Mutating a minibinder against the sulfur carrier protein FdhD

The target was FdhD from Verrucomicrobiota, a sulfur carrier protein of a family that helps activate formate dehydrogenases. The sequence used may represent one domain of it.

Target sequence: MSEERSAEYQVQRAGKLVSDRLAVEEPMQITVDGCPIAVVMRTPGHDEDLVRGFLLTEGVLRSLSLVSRIDLEQKQNHALVFLKDDAEVDYEKQQRNLYSASSCGICGKASIESIRQELPRLESGFAVRKEVLLSLPDKMRETQETFEKTGGLHAAALFTQDGELVVLREDVGRHNAIDKVIGWAAAEEIDFSHLILQVSGRVSFEVMQKSHAVGIPVISAISAPTSLAVDFAQESGQTLIGFLRPPSYNVYSGEVV

The binder was a minibinder of 63 residues.

Starting design: MEEVEAETDRSDLTSREVVDLVRQYIAEAGMPENVGRTLLIVLLKKFRAKHPGNVGDDDEALR

Predicted starting complex, target first:
């Protein structure tokens, strides 16, 4: 069965009737061993990537090694995640540890310095080069041009430190596009520590959350970050670039060499 | 996230109370530990900068 990723509409543009293709937005329920975890509003396609990314970046699972399989076909608009037999016991322990007072090393600390030492800053393996950074918007655009033109899609891409495209994904939700690239890269066992995450939209706290969860050191965006995203990047040690519109960009955290 | 930022911006809080509010939010949201810890530091720094008279974690030696 073909996947409907876009829909066509007749619309008025400057008073004239034209055809426009818009991204599909549909729910997908994520279930882990029969437990409903979330409903995401996404564009169909690369749903396995989306699920894998979501599980990691939202802290549902610490590792994809716990997953036996992901079923997308048994129930429409559902992603059924099945854990490995031994992992089911380990999953329950890990879920409890996420919420337990014993995992509250945060709770027992008196000062910012103490809290920081329990979870050190992300140690970046590189400083992004200016010429690499300035090349990314065109590379993203060129890759998107090989896709069907569809209004309403956000894009996320992972690049190497030399500016080579690793993966690009699109979704109606900007955070879903990020989960898709992260999920794909994690399944491919790619090392995140030398990658650049380029996004087409604004950088919210959630962009910083998701990138930091997997250790991506450099975030670049065509548009603005929020103040919380900047503050988070400065604390986490991530490099954050906004308004990346060659020949200019703003550096909010980290450095460009 | 807007709600926890508003709750932690109150002038009637101590640093310890800010830590407690953010911990509750992190637990309810279920975010990864590295993210939650970083967010806690960020929000606590913002609180202290805005309310320098409200000393919490230096005086508290949190227990």
């Amino acid at each position: 069965m073909s996947e409907e990723r876009s829909a066509e509409y007749q619309v008025q543009r400057a008073g004239k009737l034209v055809s426009d293709r818009l991204a599909v937005e549909e729910p997908m329920q994520i279930t882990v061993d029969g437990c409903p975890i979330a409903v995401v509003m996404r564009t169909p396609g690369h749903d396995e990537d989306l699920v894998r990314g979501f599980l990691l970046t939202e802290g549902v699972l610490r590792s994809l090694s716990l997953v036996s399989r992901i079923d997308l076909e048994q129930k429409q608009n559902h992603a059924l995640v099945f854990l490995k037999d031994d992992a089911e016991v380990d999953y329950e322990k890990q879920q409890r540890n996420l919420y337990s007072a014993s995992s509250c090393g945060i709770c027992g600390k008196a000062s910012i310095e103490s809290i920081r030492q329990e979870l050190p800053r992300l140690e970046s393996g590189f400083a992004v080069r200016k010429e690499v950074l300035l090349s990314l918007p065109d590379k993203m655009r060129e890759t998107q041009e090989t896709f069907e033109k569809t209004g309403g899609l956000h894009a996320a891409a992972l690049f190497t430190q030399d500016g080579e495209l690793v993966v690009l994904r699109e979704d109606v939700g900007r955070h879903n596009a990020i989960d898709k690239v992260i999920g794909w890269a994690a399944a491919e066992e790619i090392d995140f520590s030398h990658l650049i995450l380029q996004v087409s939209g604004r950088v919210s706290f959630e962009v910083m959350q998701k990138s930091h969860a997997v250790g991506i050191p450099v975030i670049s965006a065509i548009s603005a970050p929020t103040s919380l995203a900047v503050d988070f990047a400065q604390e986490s040690g991530q490099t954050l670039i906004g308004f990346l519109r060659p020949p200019s960009y703003n550096v909010y955290s980290g450095e460009v060499v | 996230m807007e709600e926890v930022e508003a709750e932690t911006d109150r002038s009637d809080l101590t640093s310890r109370e800010v830590v407690d509010l953010v911990r509750q939010y992190i637990a309810e949201a279920g975010m990864p530990e590295n993210v939650g810890r970083t967010l806690l530091i960020v929000l606590l720094k913002k609180f202290r900068a805005k309310h320098p008279g409200n000393v919490g974690d230096d005086d508290e030696a949190l227990r």

The site combined helical surfaces and loops. One target helix offered I112, I115, R116 and E118, followed by L119, while others offered F205, Q209 and H212, and L228, F232 and E235. Nearby lay T57 to G59 and a long loop running through Y99 to S111. The starting binder laid its third helix across this site and touched the loop with its C-terminal tail. All structures and effects described here came from structure prediction, with no binding ever measured.

The first variant was R37->K. In the binder's third helix, R37 had packed against target E118 and L119 and formed a salt bridge with E118. In this model, the mutation appeared to leave the binder much better at binding the target, and it became the running best. K37 kept the salt bridge and the L119 contact and added target I115, although binder N34 lost its hydrogen bond to the backbone of target H212. Lysine's slimmer end probably let it lie along the hydrophobic residues while still delivering a positive charge.

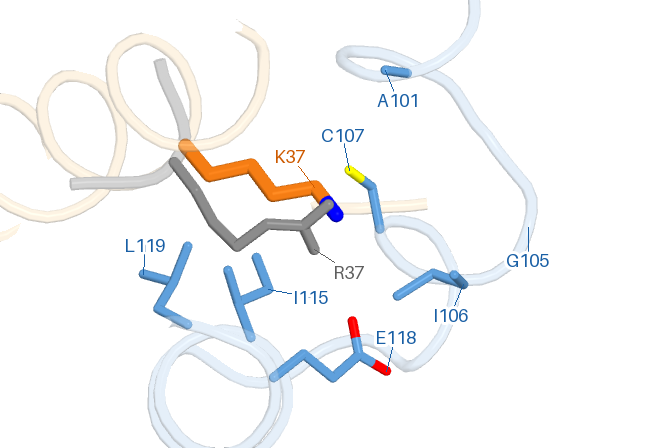
R37->K near target I115, E118 and L119, with the old side chain gray, the new one orange and target residues blue. Each close-up shows one of several predicted models, with close polar atoms joined by dashes; the discussion ignores those that don't recur across predictions.

Next came S15->P, R23->M and T38->L together. In the binder's second helix, S15 had no steady contact, while R23 touched target S102 and S103 and hydrogen bonded to the S102 backbone. T38, in the third helix, rested on target F232 and E235. Predicted affinity fell sharply, and the variant was dropped. M23 met target I106 and L38 added target L119, H212 and S236, but the binder's N-terminus came off target F205 and L228. Proline may have disrupted its helix, though no single mutation could be blamed.

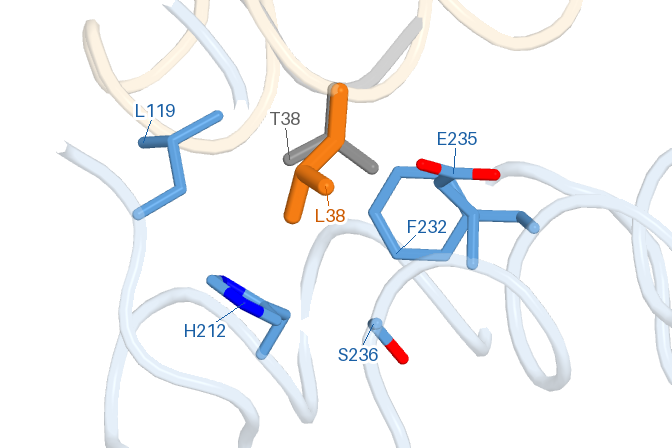
T38->L with target L119, H212, F232, E235 and S236.

L44->Q altered a third-helix leucine that packed against target I112. Modelled binding got much worse, and the running best stood. The variant could not be placed on the target with confidence. A polar amide was presumably a poor partner for isoleucine, suggesting that this small hydrophobic contact mattered considerably.

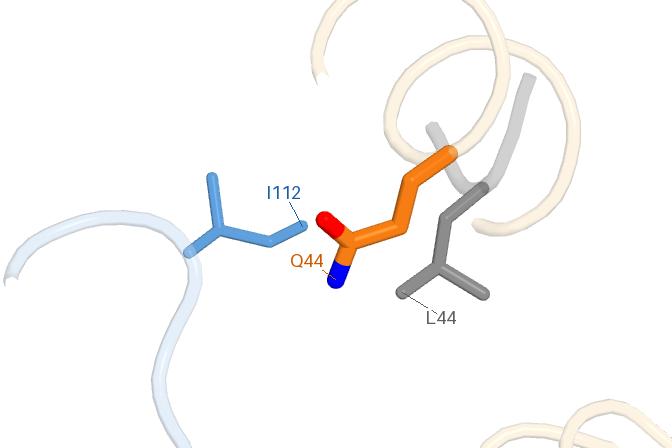
L44->Q beside target I112, with the variant superposed on the earlier design's pose.

D59->S changed a residue in the binder's tail that lay against target S111. The binder appeared better at binding in this model, and the mutation was carried forward. S59 only grazed target K109 and A110, but new contacts formed elsewhere: binder V35 with target F205, K37 with target G105, and L40 with target I106. A smaller, neutral residue in this acidic tail may have let the whole binder settle differently.

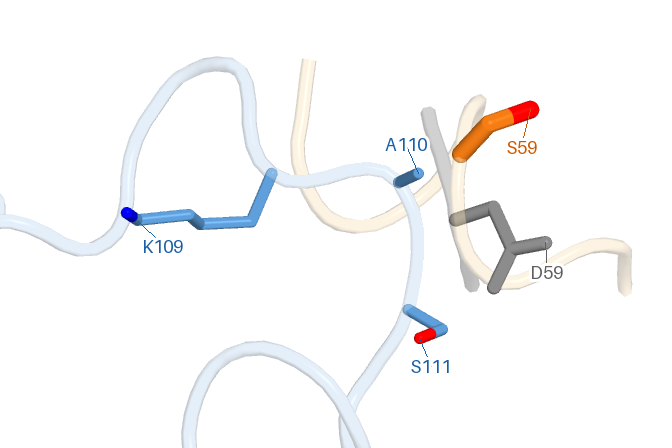
D59->S with target K109, A110 and S111.

T38->I was then tried alone, replacing the threonine on target F232 and E235. Predicted affinity stayed about the same, so the running best kept threonine. I38 retained both partners and also reached target L119, H212 and S236. Isoleucine branches as threonine does and apparently fitted the space, but the wider contact brought no evident benefit.

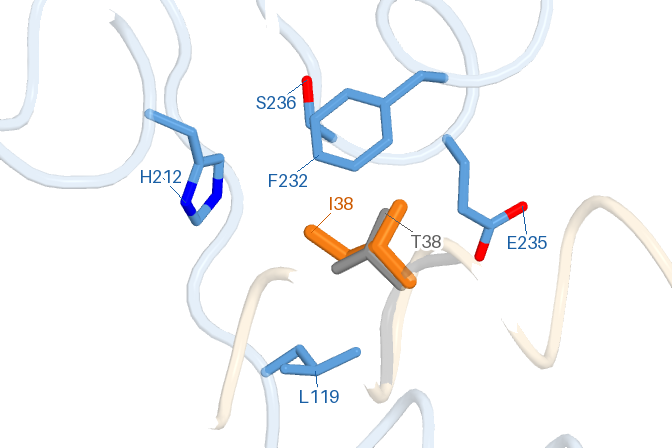
T38->I among target L119, H212, F232, E235 and S236.

I26->F, M31->F and P32->N were made together. Binder I26, in the second helix, had no steady target partner. In the following loop, M31 touched target F205, and P32 sat against target T57, E58, G59 and A213. Binding was predicted to get much worse, and the set was discarded. No reliable pose emerged. Added aromatic bulk or the loss of proline's rigidity could each have upset the turn into the third helix.

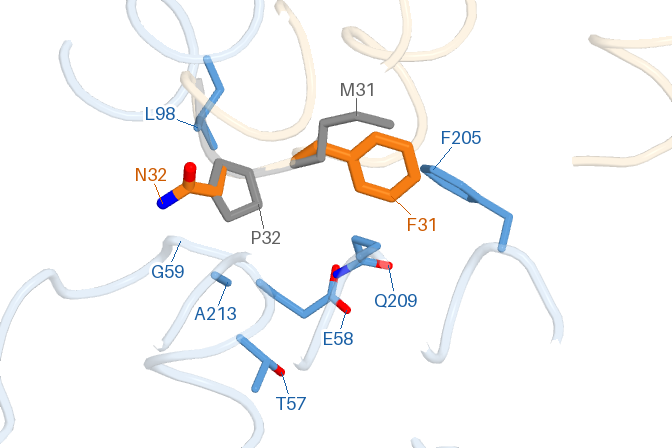
P32->N and M31->F near target T57, E58, G59, F205 and A213.

T38->I was next paired with G56->D. T38 still lay on target F232 and E235, while G56, in the tail, had no regular contact. In this model the pair improved binding, giving a new running best. I38 made the same contacts as before, and D56 made no steady ones. Binder P32 gained target Q209, and S59 and L62 settled on target K109 and A110, respectively, though a few other contacts, including those to target G105 and I106, went. Since T38->I alone had been neutral, G56->D probably contributed, alone or with I38, perhaps by restricting the tail's flexibility.

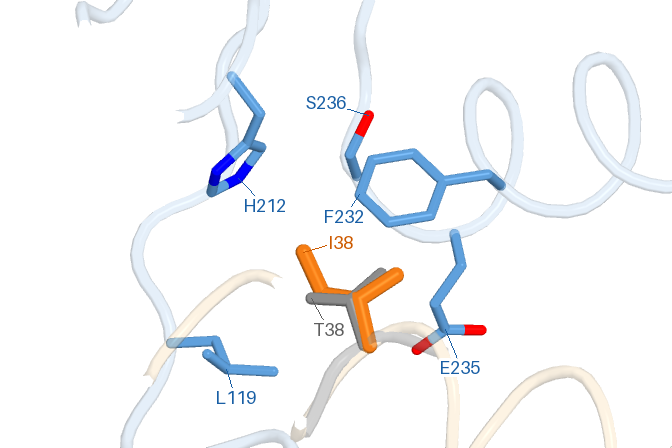
T38->I, made alongside G56->D, with target L119, H212, F232, E235 and S236.

A29->E, N34->L and V35->T followed. Binder A29 had no steady contact at the end of the second helix. Early in the third, N34 touched target L119, and V35 nestled among target F205, Q209, H212 and F232. Predicted affinity dropped steeply, and none was kept. E29 brushed target E58, L34 moved to target P120, and T35 hydrogen bonded to H212 but left F205. Binder P32 also lost target T57, E58 and Q209. Like-charge repulsion at E58 and a hydroxyl in an aromatic pocket were both plausible costs.

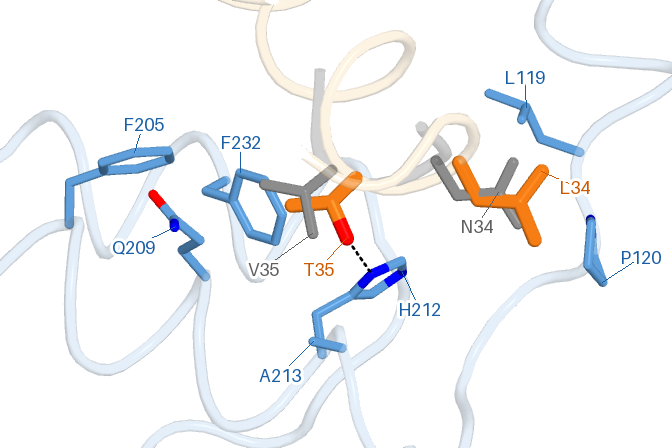
V35->T and N34->L with target L119, P120, F205, Q209, H212 and F232.

R23->W came with L43->A. By now binder R23 had no steady target contact, and L43, in the third helix, only skimmed target L228. Modelled binding got much worse, leaving the running best unchanged. W23 lay against target Y99, S102 and I106, and A43 had no lasting partner. The binder shifted, its tail losing contacts with target K109 and A110. The bulky indole may have displaced it, or the shorter alanine may have weakened its own packing.

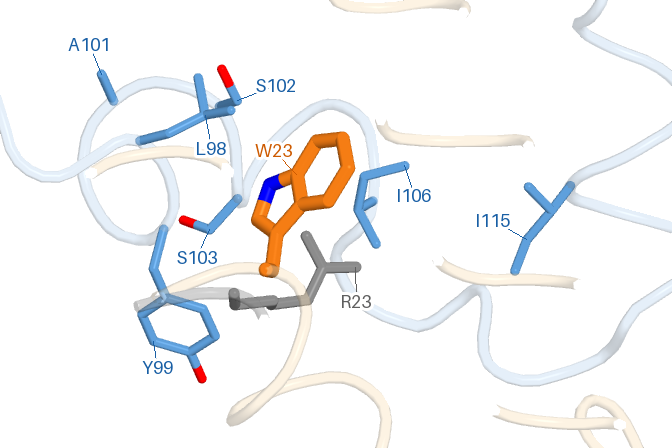
R23->W near target Y99, S102 and I106.

R63->H changed the binder's last residue, which touched target G108. In this model it appeared to leave the binder worse at binding, and arginine stayed. H63 made no steady contact. Binder I26 gained target L98, but L62 lost target A110 and P32 lost target Q209. Arginine's reach or charge may have helped hold the tail against the loop.

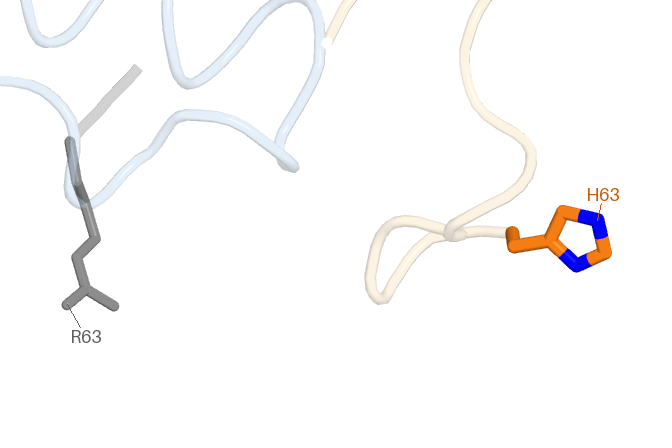
R63->H, with the old binder superposed on the new pose and no target residue near enough to draw.

M31->D replaced the binder's loop methionine lying on target F205. Predicted affinity went far down, and the variant was set aside. It had no dependable pose. A short, charged side chain was probably unable to cover the phenyl ring, and may also have been repelled by nearby target E58.

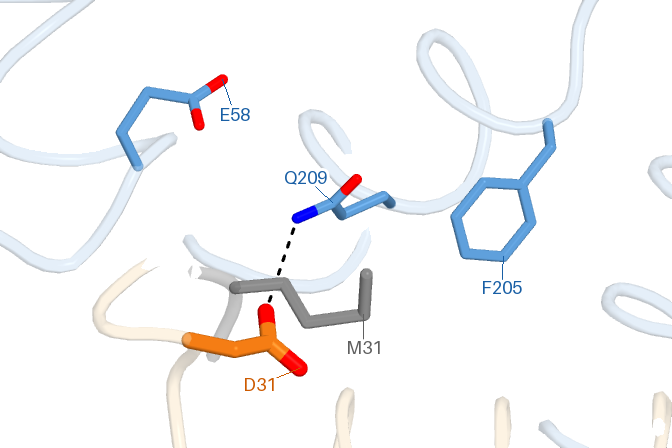
M31->D with target E58, F205 and Q209.

R23->N was tested alone, again at a binder arginine without a steady target partner. Binding got worse in the prediction, so the running best held. N23 brushed target L98 and A101, the pose moved, and the tail lost contacts with target G108, K109 and S111. The old residue's contacts did not explain this, though asparagine is less comfortable in a helix than arginine.

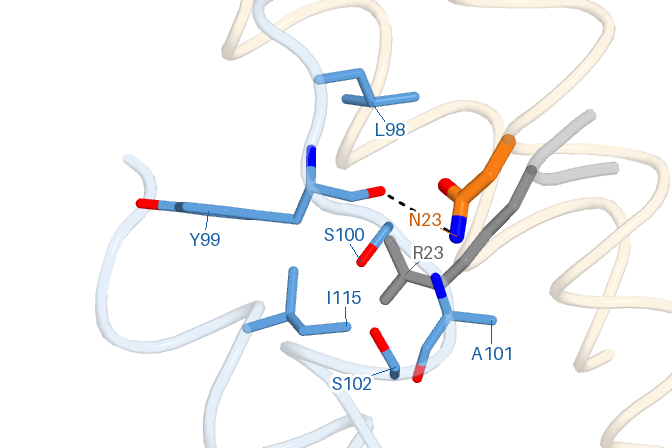
R23->N near target L98, Y99 and A101.

E7->L, N34->Y and S59->E formed the next variant. Binder E7, in the first helix, had no steady contact, and N34 touched target L119. S59 lay on target K109, with a backbone-to-backbone hydrogen bond to target A110. The modelled binder appeared much worse at binding, and the mutations were rejected. Its position on the target was uncertain. Restoring an acid at 59 may have undone the earlier gain, but the other two mutations could equally have been responsible.

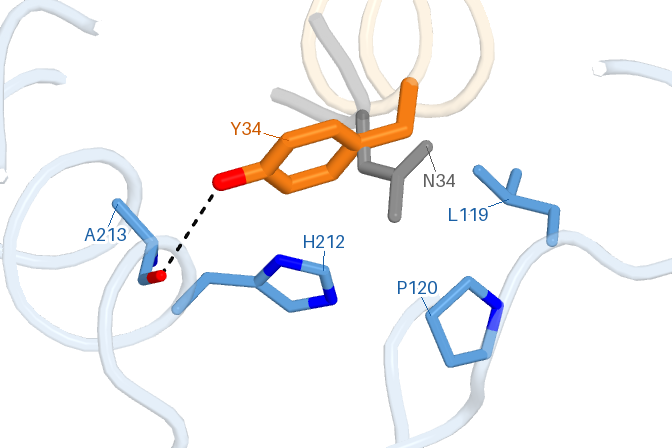
N34->Y with target L119, P120, H212 and A213.

V4->F, R23->K and G53->E changed the binder's first helix, second helix and tail, at positions with no steady target contact. Predicted affinity went up, and all three entered the running best. K23 packed against target Y99, while F4 and E53 remained without regular partners. Lysine's chain lying on the tyrosine ring was an attractive explanation, but effects of the other two on the binder's own structure could not be excluded.

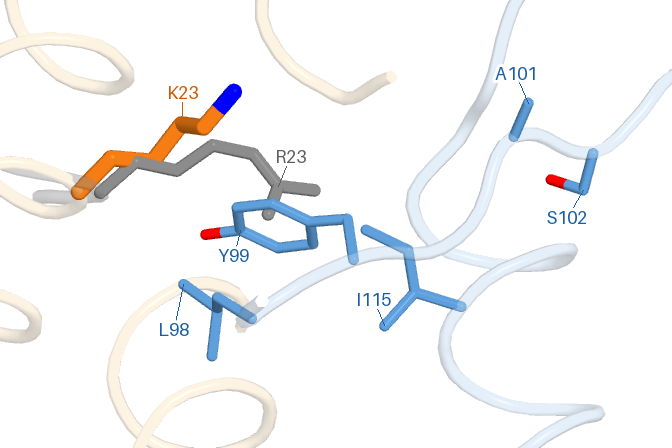
R23->K with target L98, Y99, A101 and S102.

K23->L, E33->M and V35->T came next. Binder K23 lay on target Y99, E33 in the third helix skimmed target R96, N97 and L98, and V35 occupied its pocket by target F205 and F232. Modelled binding got much worse, and the variant was abandoned. L23 traded Y99 for target L98 and S102, and M33 grazed L98. T35 again hydrogen bonded to target H212 while losing F205. The pose shifted, and binder S59 lost its hold on target K109 and A110. The recurrence cast suspicion on T35 without isolating it.

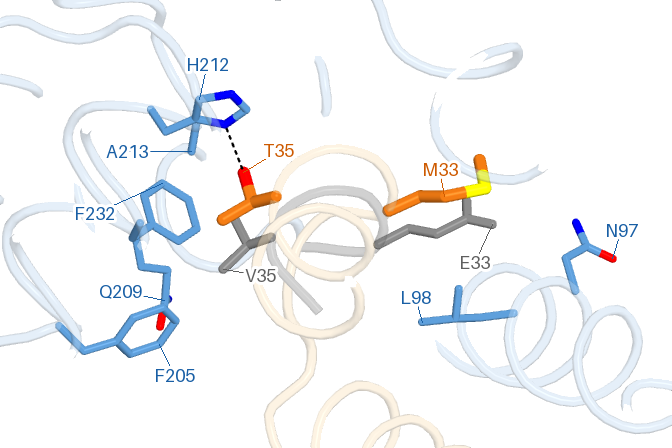
V35->T and E33->M near target N97, L98, F205, H212 and F232.

I41->M altered a third-helix residue set among target I112, I115, R116 and E235. In this model it left the binder worse at binding, and isoleucine was retained. M41 kept those partners and reached target L119, but binder I38 lost L119, L62 lost I115, and S59 lost its hydrogen bond to target A110. The longer side chain seemed to gain its contact at its neighbours' expense.

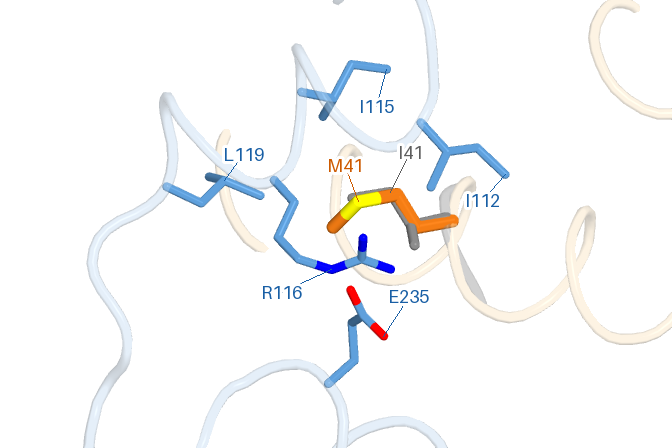
I41->M among target I112, I115, R116, L119 and E235.

E5->M, I38->Y and R63->Y were combined. Binder E5, in the first helix, touched target L228, I38 spanned target L119, H212, F232, E235 and S236, and R63 lightly brushed the target loop around G108. Predicted affinity fell heavily, and the running best remained. M5 and Y38 kept the old contacts, and Y38 added a hydrogen bond to the backbone of target P120. Y63 had no steady partner, binder K23 left target Y99, and S59 left target K109 and A110. Losing R63 may have loosened the tail, as it seemed to with histidine, though the mutations were not separable.

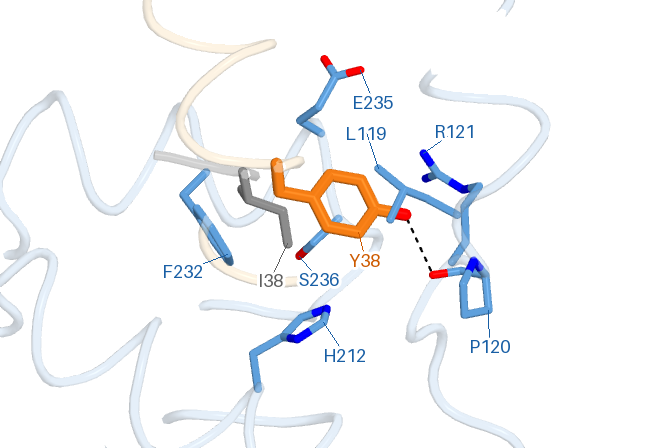
I38->Y with target L119, P120, H212, F232, E235 and S236.

V35->M replaced the binder valine enclosed by target F205, Q209, H212 and F232. Binding was predicted to get much worse, and valine stayed. M35 reached target A213 but lost F205, and binder P32 came away from target E58, G59 and Q209. Methionine was probably too long for the pocket and pushed the preceding loop outward.

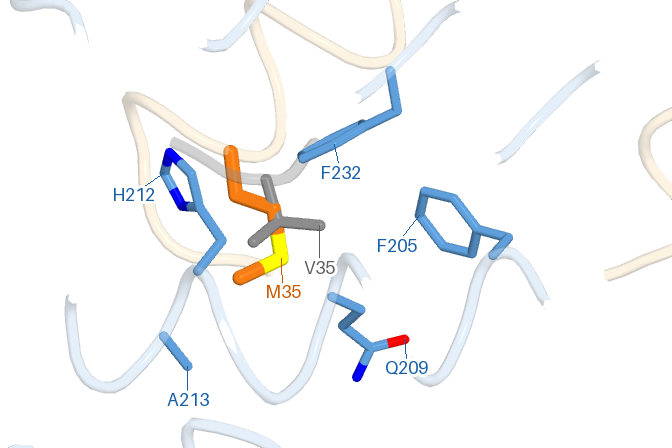
V35->M with target F205, Q209, H212, A213 and F232.

The best design overall was the fourteenth variant, carrying V4->F, R23->K, R37->K, T38->I, G53->E, G56->D and D59->S. It was predicted to bind far better than the start, with a confidently modelled interface.

Final design: MEEFEAETDRSDLTSREVVDLVKQYIAEAGMPENVGKILLIVLLKKFRAKHPENVDDDSEALR

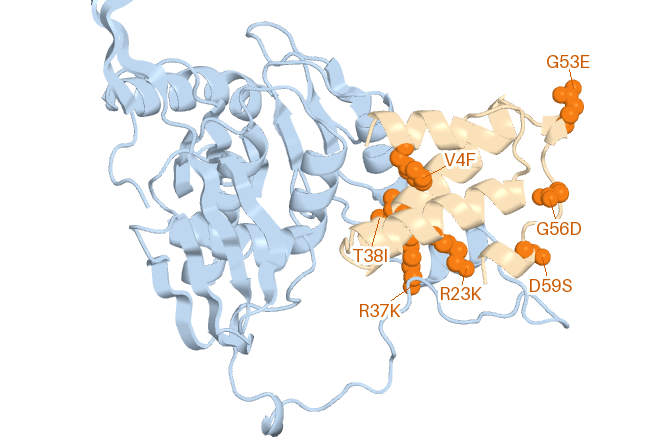
The final complex, with the target pale blue, the binder pale orange and side chains that differ from the start as orange spheres.

For this target, the predictions favor a helix carrying closely fitted hydrophobic side chains: valine at binder position 35 against target F205 and F232, isoleucine at 41 against target I112 and I115, and leucine at 44 on I112. Position 38 accepts threonine or isoleucine. Lysine at 37 pairs with target E118 while covering I115 and L119, and binder K45, never varied, bridges to target E235. Before the helix, the favored arrangement has methionine at 31 on target F205 and proline at 32 beside target T57 to G59. The tail does best with serine at 59 by target K109 and A110 and arginine at 63. Lysine at 23, on target Y99, is supported only in combination.

The predictions argue against an acid at binder position 31 or 59, a polar residue at 44, and the longer methionine at 35 or 41. Extra contacts or hydrogen bonds are no guarantee of better predicted affinity, especially when they come with a loosening of the P32 loop or the tail.